# Fitting a helical minibinder to a UspA domain-containing protein

How do you cover a greasy patch of protein when there are charges all around it? That was the problem posed by this site on a UspA domain-containing protein, where aliphatic side chains and tyrosine rings lay among glutamate, lysine and arginine. Burying hydrocarbon is favorable, but stripping water from a charge is costly unless a partner replaces it.

Here is the target: MDKGSQSIVVACDGSDQSLSAAKMAADLADATGHPLKLLAVSPYSQTETLVIAGYEQTKVDAAKEQYGRKVFDATKKALGGRADSAEEILLSGDPAHEIIEYIHSNSGTHLVLGRRGYSAVRSLTLGSVSEKIVRHATGPVTVVGP

And here is the starting binder, 76 residues long: GMEEALERLYDFLRSQGFGRKFARRTIRNFREMLEALGAEEMTDDEFAYRLDIIQDLVEILAEVDPELTEAFKKED

Co-folded model of the target and the binder:
């Protein structure tokens, strides 16, 4: 496999900071010629779905897909068509853990993420998700500030 | 802390029209989740984060499966 082929992967959650990160990622992809990929983590893992027991797995899966669709659509809209052909990667679970596992399993990933927030509603400190990702990353990481 | 997060989840579920049986079961399960994740070391921000995820999941499941959601609203 050609190890010189890298991807620019932006972590998306629909927040203003993640949308700013996506614009930077698109600029990086254009400048480098590397493909742009959109990555979102549905926070509804098996643990969270057990809290709200009684819904069938197919409905839980639909909720995860709806989360991803909302995030990817908002991101593509903010990019004005620049990401319409970008690969969409939807993971489920703890955002920091899932993104770290993705980087470890996908050599050639250049991760781009917002400094603050994996949405203002879902991340209340700079240091929770982004700090863990930067600490454990095995490849290039770009953190986009406000 | 944890007790405030549980109270807020209960109040949220009731405000959305869910029955008391569903609301009580849900907060019991939420407590178990938080304890499994290490609640004794969680900050208030972490509790708020976990609560927000559960509330969001409730809202999206109500959109995806309105029939079962209506049944849960009638559980006393």
């Amino acid at each position: 496999m050609d190890k010189g082929s890298q991807s620019i992967v932006v972590a998306c959650d629909g927040s203003d900071q993640s949308l700013s990160a996506a614009k930077m990622a698109a600029d990086l992809a254009d400048a480098t010629g590397h493909p742009l990929k959109l990555l979102a983590v549905s926070p509804y893992s098996q643990t969270e779905t057990l809290v709200i027991a009684g819904y069938e797995q197919t409905k839980v899966d639909a909720a995860k897909e709806q989360y991803g669709r909302k995030v990817f659509d908002a991101t593509k809209k903010a990019l004005g068509g620049r990401a319409d052909s970008a690969e969409e990667i939807l993971l489920s679970g703890d955002p920091a853990h899932e993104i770290i596992e993705y980087i470890h399993s996908n050599s050639g990933t250049h991760l781009v993420l917002g400094r603050r927030g994996y949405s203002a509603v879902r991340s209340l400190t700079l240091g929770s998700v982004s700090e863990k990702i930067v600490r454990h990353a095995t490849g290039p990481v770009t953190v986009v500030g406000p | 802390g944890m007790e405030e997060a549980l109270e807020r989840l209960y109040d949220f579920l009731r405000s959305q029209g869910f029955g008391r049986k569903f609301a009580r079961r849900t907060i019991r399960n939420f407590r178990e989740m938080l304890e499994a994740l290490g609640a004794e070391e969680m900050t208030d921000d972490e509790f708020a984060y976990r609560l927000d995820i559960i509330q969001d999941l409730v809202e999206i499941l109500a959109e995806v499966d309105p029939e079962l959601t209506e049944a849960f609203k009638k559980e006393d």

Keep in mind that every structure and every change in binding was computed, not measured.

At the start, the binder's third helix laid Ile53, Ile54, Leu57, Ile60 and Leu61 across a surface including target Tyr44, Val51, Ile52 and Tyr55. Binder Arg50 paired with target Glu48, and binder Asp52 and Asp56 with target Arg122, while helices 2 and 4 added flanking contacts. Each design was made from the best one so far, which I'll call the template.

## Ile53→Leu + Ile60→Tyr

This pair weakened the modelled interaction and was dropped. In helix 3, Ile53 had rested on target Pro43 and Tyr44, and Ile60 among target Tyr44, Ala63, Gln66 and Tyr67. A tyrosine may have crowded that space, but the variant could not be placed reliably.

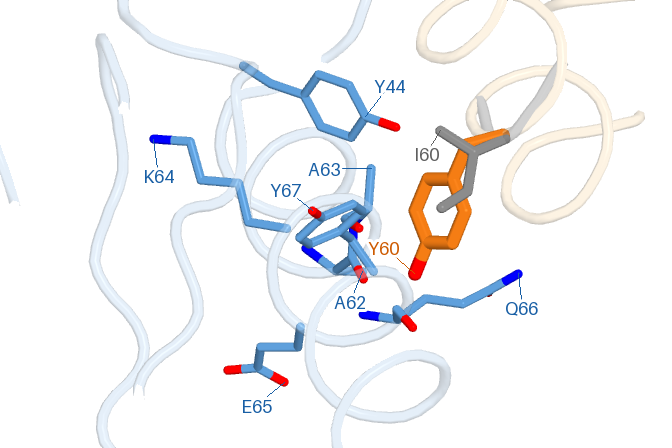
Ile60→Tyr, overlaid on the template's pose near target Tyr44, Gln66 and Tyr67, with the old side chain gray, the new one orange and target residues blue. Here and below, any dashes link polar atoms that lie close in one sampled model; the discussion ignores those that don't recur across predictions.

## Ile53→Leu + Leu61→Ser

The design was inferior by the score, so the start remained the template. Leu53 kept target Pro43 but lost Tyr44. Further along helix 3, Leu61 had touched target Ile52, Tyr55, Val60 and Ala63, whereas serine reached only Tyr55, probably leaving hydrophobic surface uncovered.

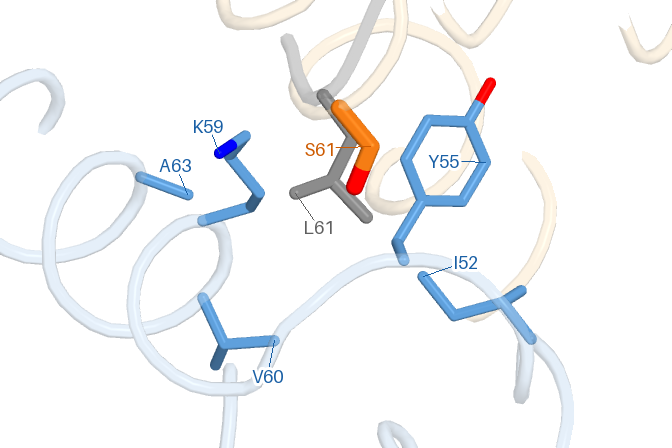
Leu61→Ser beside target Ile52, Tyr55, Val60 and Ala63.

## Phe18→Tyr + Ile27→Thr

Here the modelled interaction got stronger, and both substitutions entered the template. Either ring at loop position 18 only grazed target Tyr55, and position 27 in helix 2 had no lasting contact before or after. Some contacts elsewhere even disappeared, so the interface does not explain the gain.

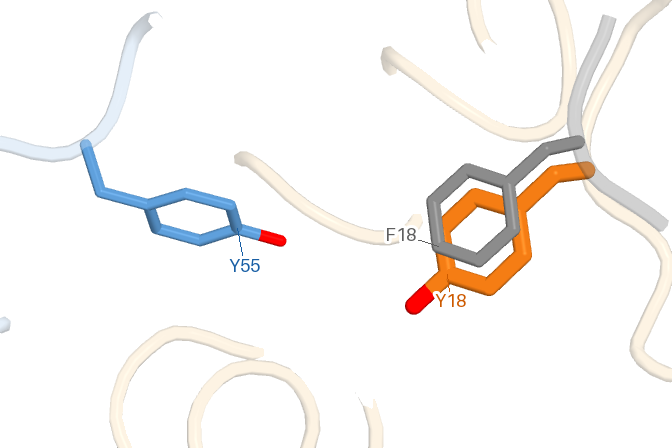
Phe18→Tyr beside target Tyr55.

## Asp52→Ile + Asp56→Arg

These substitutions were expected to hurt badly and were discarded. In the template's third helix, Asp52 formed a salt bridge with target Arg122, and Asp56 a hydrogen bond with target Tyr44. Both replacements met target Tyr118 instead. Trading two acids for a hydrocarbon and a cation plausibly suited the arginine's neighborhood poorly.

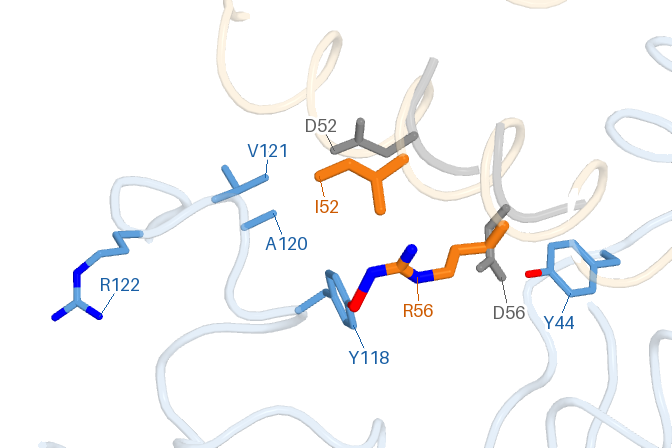
Asp52→Ile + Asp56→Arg among target Tyr44, Tyr118 and Arg122.

## Met33→His + Ile53→Val

By the model, this design was less likely to bind, and the template stood. His33 in helix 2 retained methionine's target partners, Thr47, Glu48 and Val51, and Val53 retained target Pro43 and Tyr44. Binder Leu57 lost touch with target Glu48, but the contacts otherwise offered little explanation.

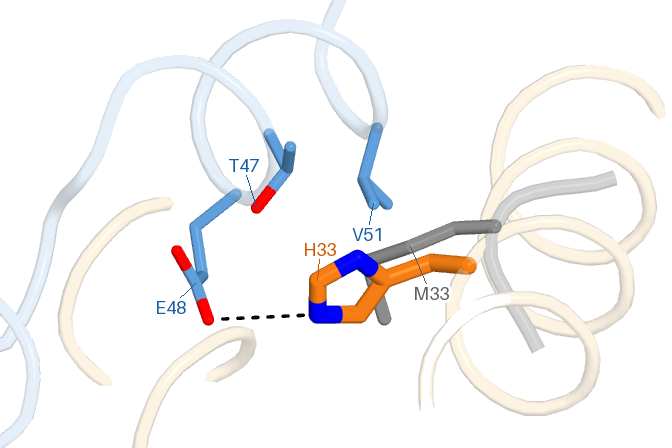
Met33→His against target Thr47, Glu48 and Val51.

## Phe30→Ile + Leu57→Pro + Leu61→Val

The modelled interaction became far weaker, and none of these was kept. Phe30 had only brushed target Val51, but both leucines had lain against target Ile52, in the middle of the site. No dependable pose emerged. Proline lacks the backbone hydrogen a helix needs, so I suspect a distorted helix 3, although its effect was not isolated.

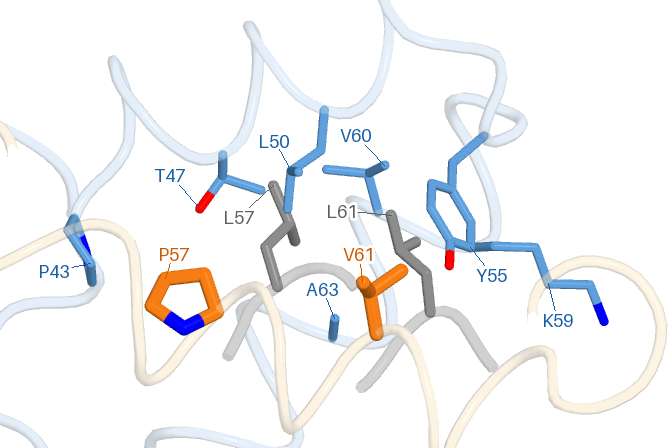
Leu57→Pro + Leu61→Val with target Thr47, Leu50, Tyr55 and Val60.

## Phe30→Ile + Phe72→Trp

This combination proved inferior by the score and was set aside. Ile30 settled against target Val51, while the larger ring at 72, in helix 4, moved from target Gly54 and Tyr55 to Ile52 and Ala53. Binder Phe22, Asn29 and Met33 all lost contacts, suggesting that the new packing came at helix 2's expense.

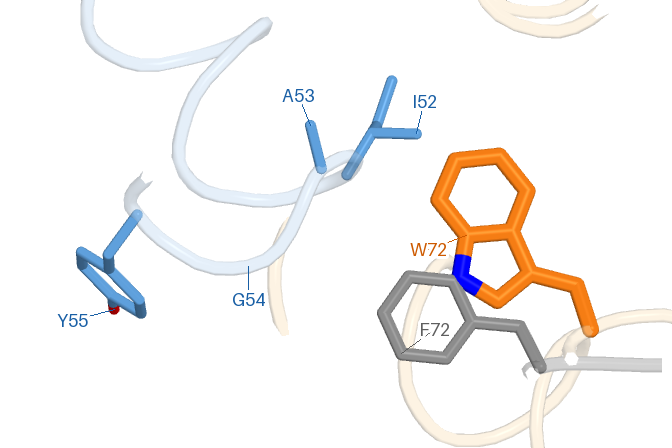
Phe72→Trp along target Ile52, Ala53, Gly54 and Tyr55.

## Asp56→Ile + Asp65→Tyr

The model made binding much less likely, leaving the template unchanged. Isoleucine could not supply Asp56's hydrogen bond to target Tyr44, and tyrosine added bulk where Asp65, in the loop after helix 3, had met target Tyr55 and Lys59. Without a trustworthy pose, either explanation remained a guess.

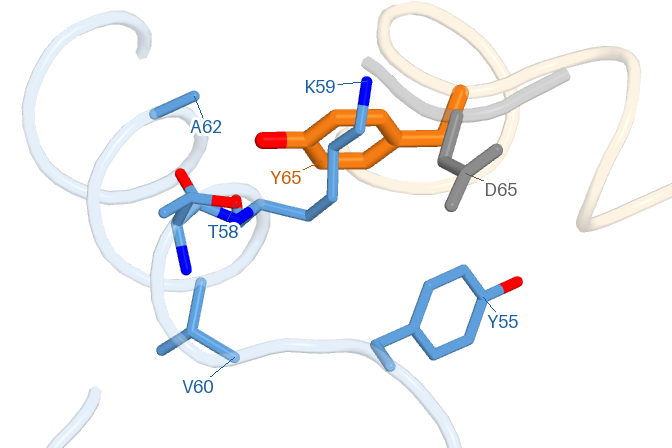
Asp65→Tyr, overlaid on the template's pose near target Tyr55 and Lys59.

## Asp52→Val + Asp56→Lys

This pair was expected to hurt and went no further. The salt bridge to target Arg122 and hydrogen bond to target Tyr44 gave way to packing against target Tyr118. Binder Phe22 and Ile54 also lost target Ile52, so the acids may have helped position the hydrophobic face.

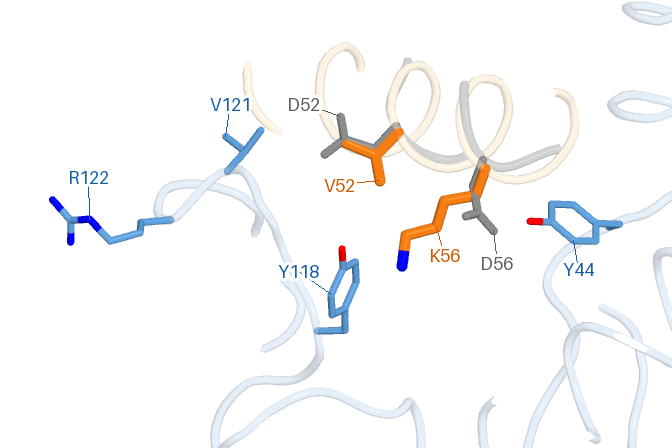
Asp52→Val + Asp56→Lys among target Tyr44, Tyr118 and Arg122.

## Leu61→Tyr + Val64→Trp

With these larger side chains in helix 3, the modelled interaction got weaker, and the template stayed. Tyr61 newly reached target Thr49 and Lys59, and Trp64 added target Ala63 but lost a backbone hydrogen bond to Lys59. Salt bridges from binder Arg50 and Glu63 to target Glu48 and Lys70 vanished, perhaps outweighing the extra packing.

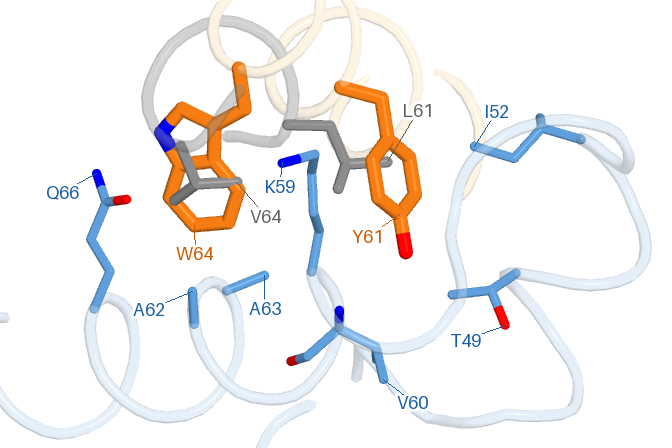
Leu61→Tyr + Val64→Trp near target Thr49, Ile52, Lys59 and Ala63.

## Tyr49→Ile + Leu68→Phe

The result was far inferior by the score and was not retained. Position 49 in helix 3 exchanged a glancing contact with target Pro95 for packing against Val121, while Phe68 in helix 4 stayed on target Tyr55. Binder Asp52 lost its bridge to target Arg122, and binder Val64 its hold on target Lys59, which may account for some of the drop.

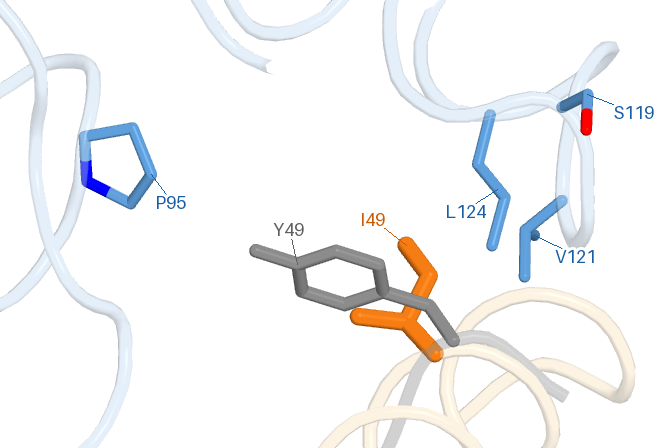
Tyr49→Ile near target Pro95 and Val121.

## Phe22→Leu + Asp65→Tyr

Together these greatly weakened the modelled interaction, and both were dropped. Phe22 in helix 2 had covered target Ile52, and Asp65 had adjoined target Tyr55 and Lys59. As with the earlier Tyr65 design, the pose was uncertain. That cast suspicion on the tyrosine, though it never appeared alone.

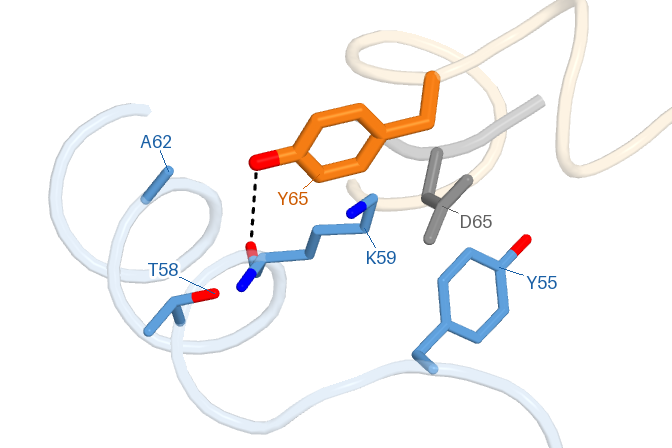
Asp65→Tyr near target Tyr55, Thr58 and Lys59.

## Phe30→Val + Asp56→Ala + Leu57→Lys

Binding became far less likely, by the model, and the template held. Phe30's contact had been marginal, but Asp56 had bonded to target Tyr44, and Leu57 had nestled among target Tyr44, Glu48, Thr49 and Ile52. Burying lysine there could be costly, although no reliable arrangement was available to show it.

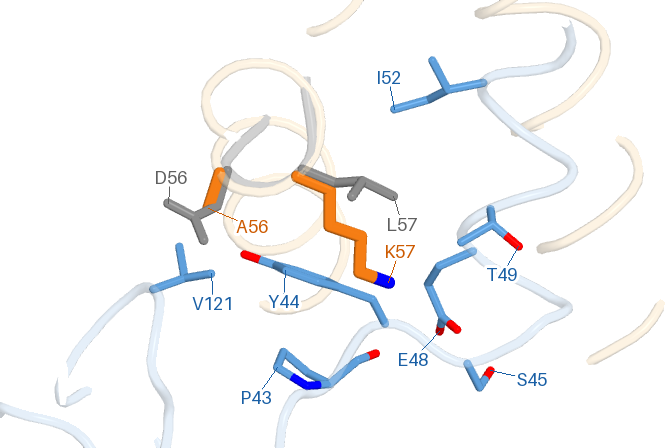
Asp56→Ala + Leu57→Lys, overlaid on the template's pose near target Tyr44, Glu48 and Ile52.

## Tyr18→Met + Asp56→Ala

These were expected to hurt severely, and neither was carried forward. Met18 skimmed target Tyr55 just as tyrosine had. Ala56, however, lost the hydrogen bond to target Tyr44 and scarcely reached Val121. That looked the likelier cause, but remember that Tyr18 had arrived in an improved design.

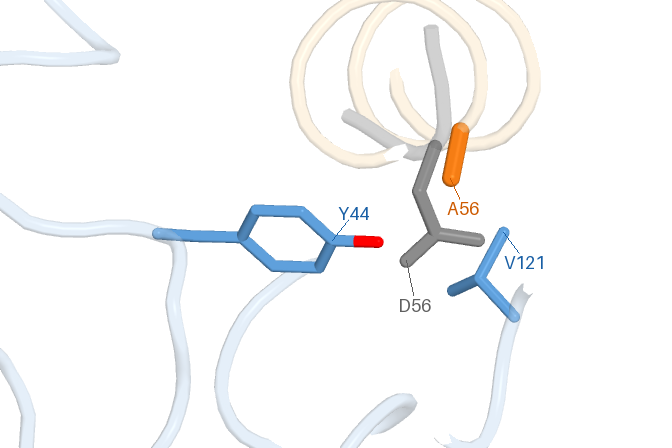
Asp56→Ala beside target Tyr44 and Val121.

## Phe30→Val + Asp45→Leu + Phe72→Tyr

By the score, this design was greatly inferior to the template, which remained. Locally, things looked attractive: Val30 met target Val51, Leu45 in helix 3 met target Thr125, and Tyr72 hydrogen-bonded to the backbone of target Ala53. But binder Ile54 came away from target Val51 and Ile52, and peripheral gains apparently could not repay that central loss.

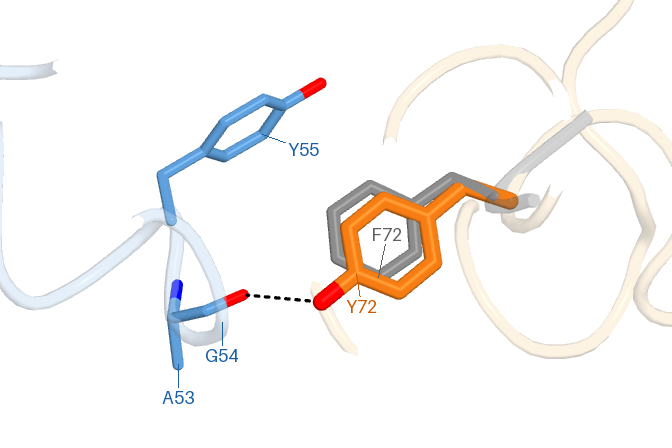
Phe72→Tyr beside target Ala53, Gly54 and Tyr55.

## Asp56→Gly + Glu63→Leu

The modelled interaction got much weaker, so the pair was discarded. Gly56 gave up the hydrogen bond to target Tyr44 and may also have loosened helix 3. Glu63 had made a hydrogen bond to target Gln66 and a salt bridge to target Lys70, while leucine found no stable partner.

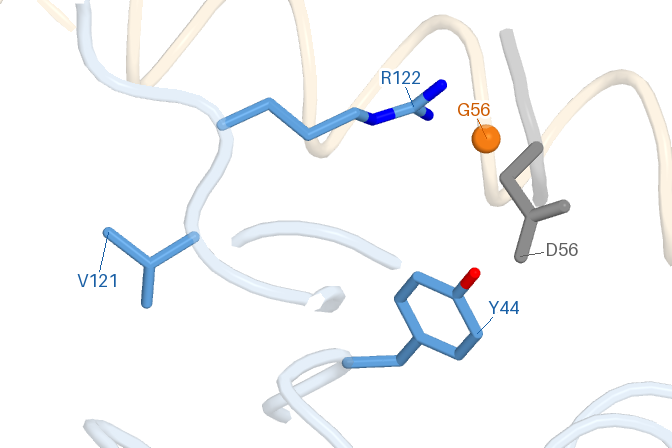
Asp56→Gly near target Tyr44, Val121 and Arg122.

## Glu41→Asn + Leu68→Arg

This pair was expected to help, and the design became the template. Loop position 41 had no persistent contact either way. Arg68 kept leucine's packing against target Tyr55, adding a hydrogen bond to the backbone of target Gly54 and a salt bridge with target Glu56.

Arginine's hydrocarbon stem and charged tip seemed suited to this edge. Still, the whole pose shifted, with binder Phe22 moving from target Ile52 to Ala53 and Tyr55, and we cannot credit either substitution separately.

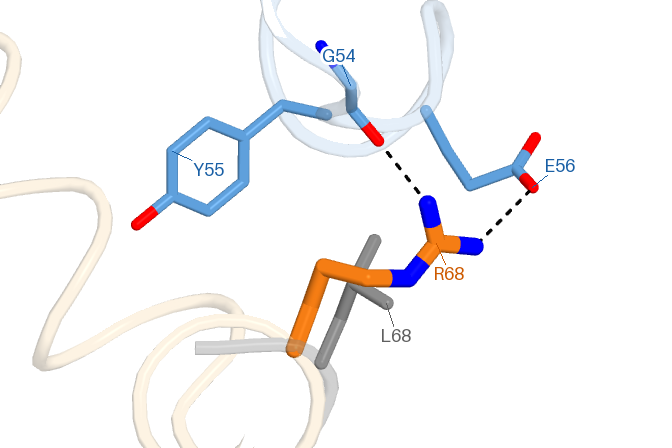
Leu68→Arg beside target Gly54, Tyr55 and Glu56.

## Glu46→Gln + Leu57→Phe + Phe72→Tyr

The design was superior by the score, and all three substitutions were kept. In helix 3, Gln46 gave up glutamate's hydrogen bond to target Ser128. Leu57 had been lying against target Gln46, Thr47 and Leu50, but the pose moved again, and Phe57 met target Tyr44, Glu48 and Ile52. Tyr72 preserved the ring's packing and added a hydrogen bond to the backbone of target Gly54.

Binder Phe22 and Asn29 regained earlier contacts, so the larger ring at 57 may have helped reseat the binder. Tyr72 had also appeared in a much poorer design, so its hydroxyl was no guarantee.

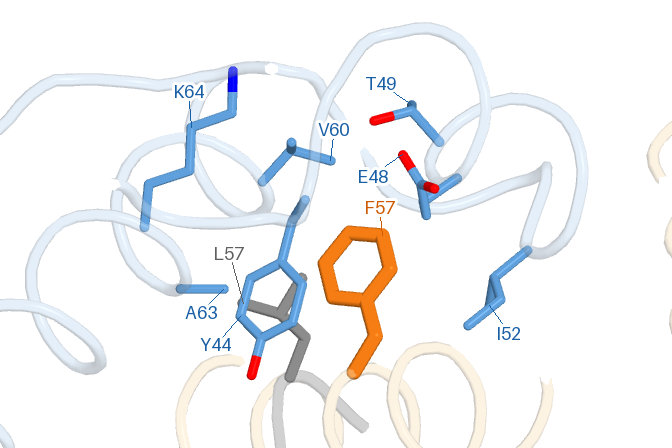
Leu57→Phe among target Tyr44, Glu48 and Ile52.

## What this target wants from a binder

That last design was the best overall, far superior to the start by the score, with a confidently predicted interface. It carried Phe18→Tyr + Ile27→Thr + Glu41→Asn + Glu46→Gln + Leu57→Phe + Leu68→Arg + Phe72→Tyr.

Here is its sequence: GMEEALERLYDFLRSQGYGRKFARRTTRNFREMLEALGAENMTDDQFAYRLDIIQDFVEILAEVDPERTEAYKKED

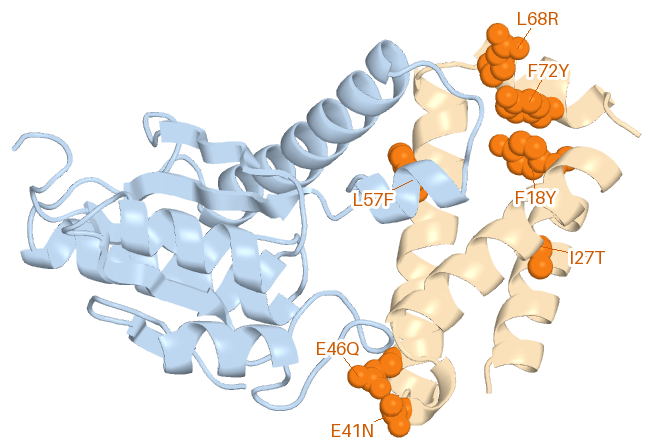
The final complex, with the target pale blue, the binder pale orange and side chains differing from the start as orange spheres.

So what should you take away? The predictions favored an intact third helix with a hydrophobic face: isoleucines at 53, 54 and 60, phenylalanine at 57 and leucine at 61, covering target Tyr44, Val51, Ile52 and Tyr55. Binder Phe22 and Met33 extended that cover, while Asn29 hydrogen-bonded to the target backbone.

Around the rim, they favored polar partners: binder Arg50 for target Glu48, binder Glu63 for target Gln66 and Lys70, and binder Asp65, Arg68, Thr69 and Tyr72 around target Tyr55. They also favored keeping binder Asp52 and Asp56. Every design replacing either fared worse, although neither was changed alone or appeared among the final contacts.

They disfavored designs with proline or lysine at 57, serine at 61, or aromatic bulk at 60, 61, 64 or 65, always in combination with other substitutions. In these models, a new contact counted for little unless the rest of the interface could accommodate it.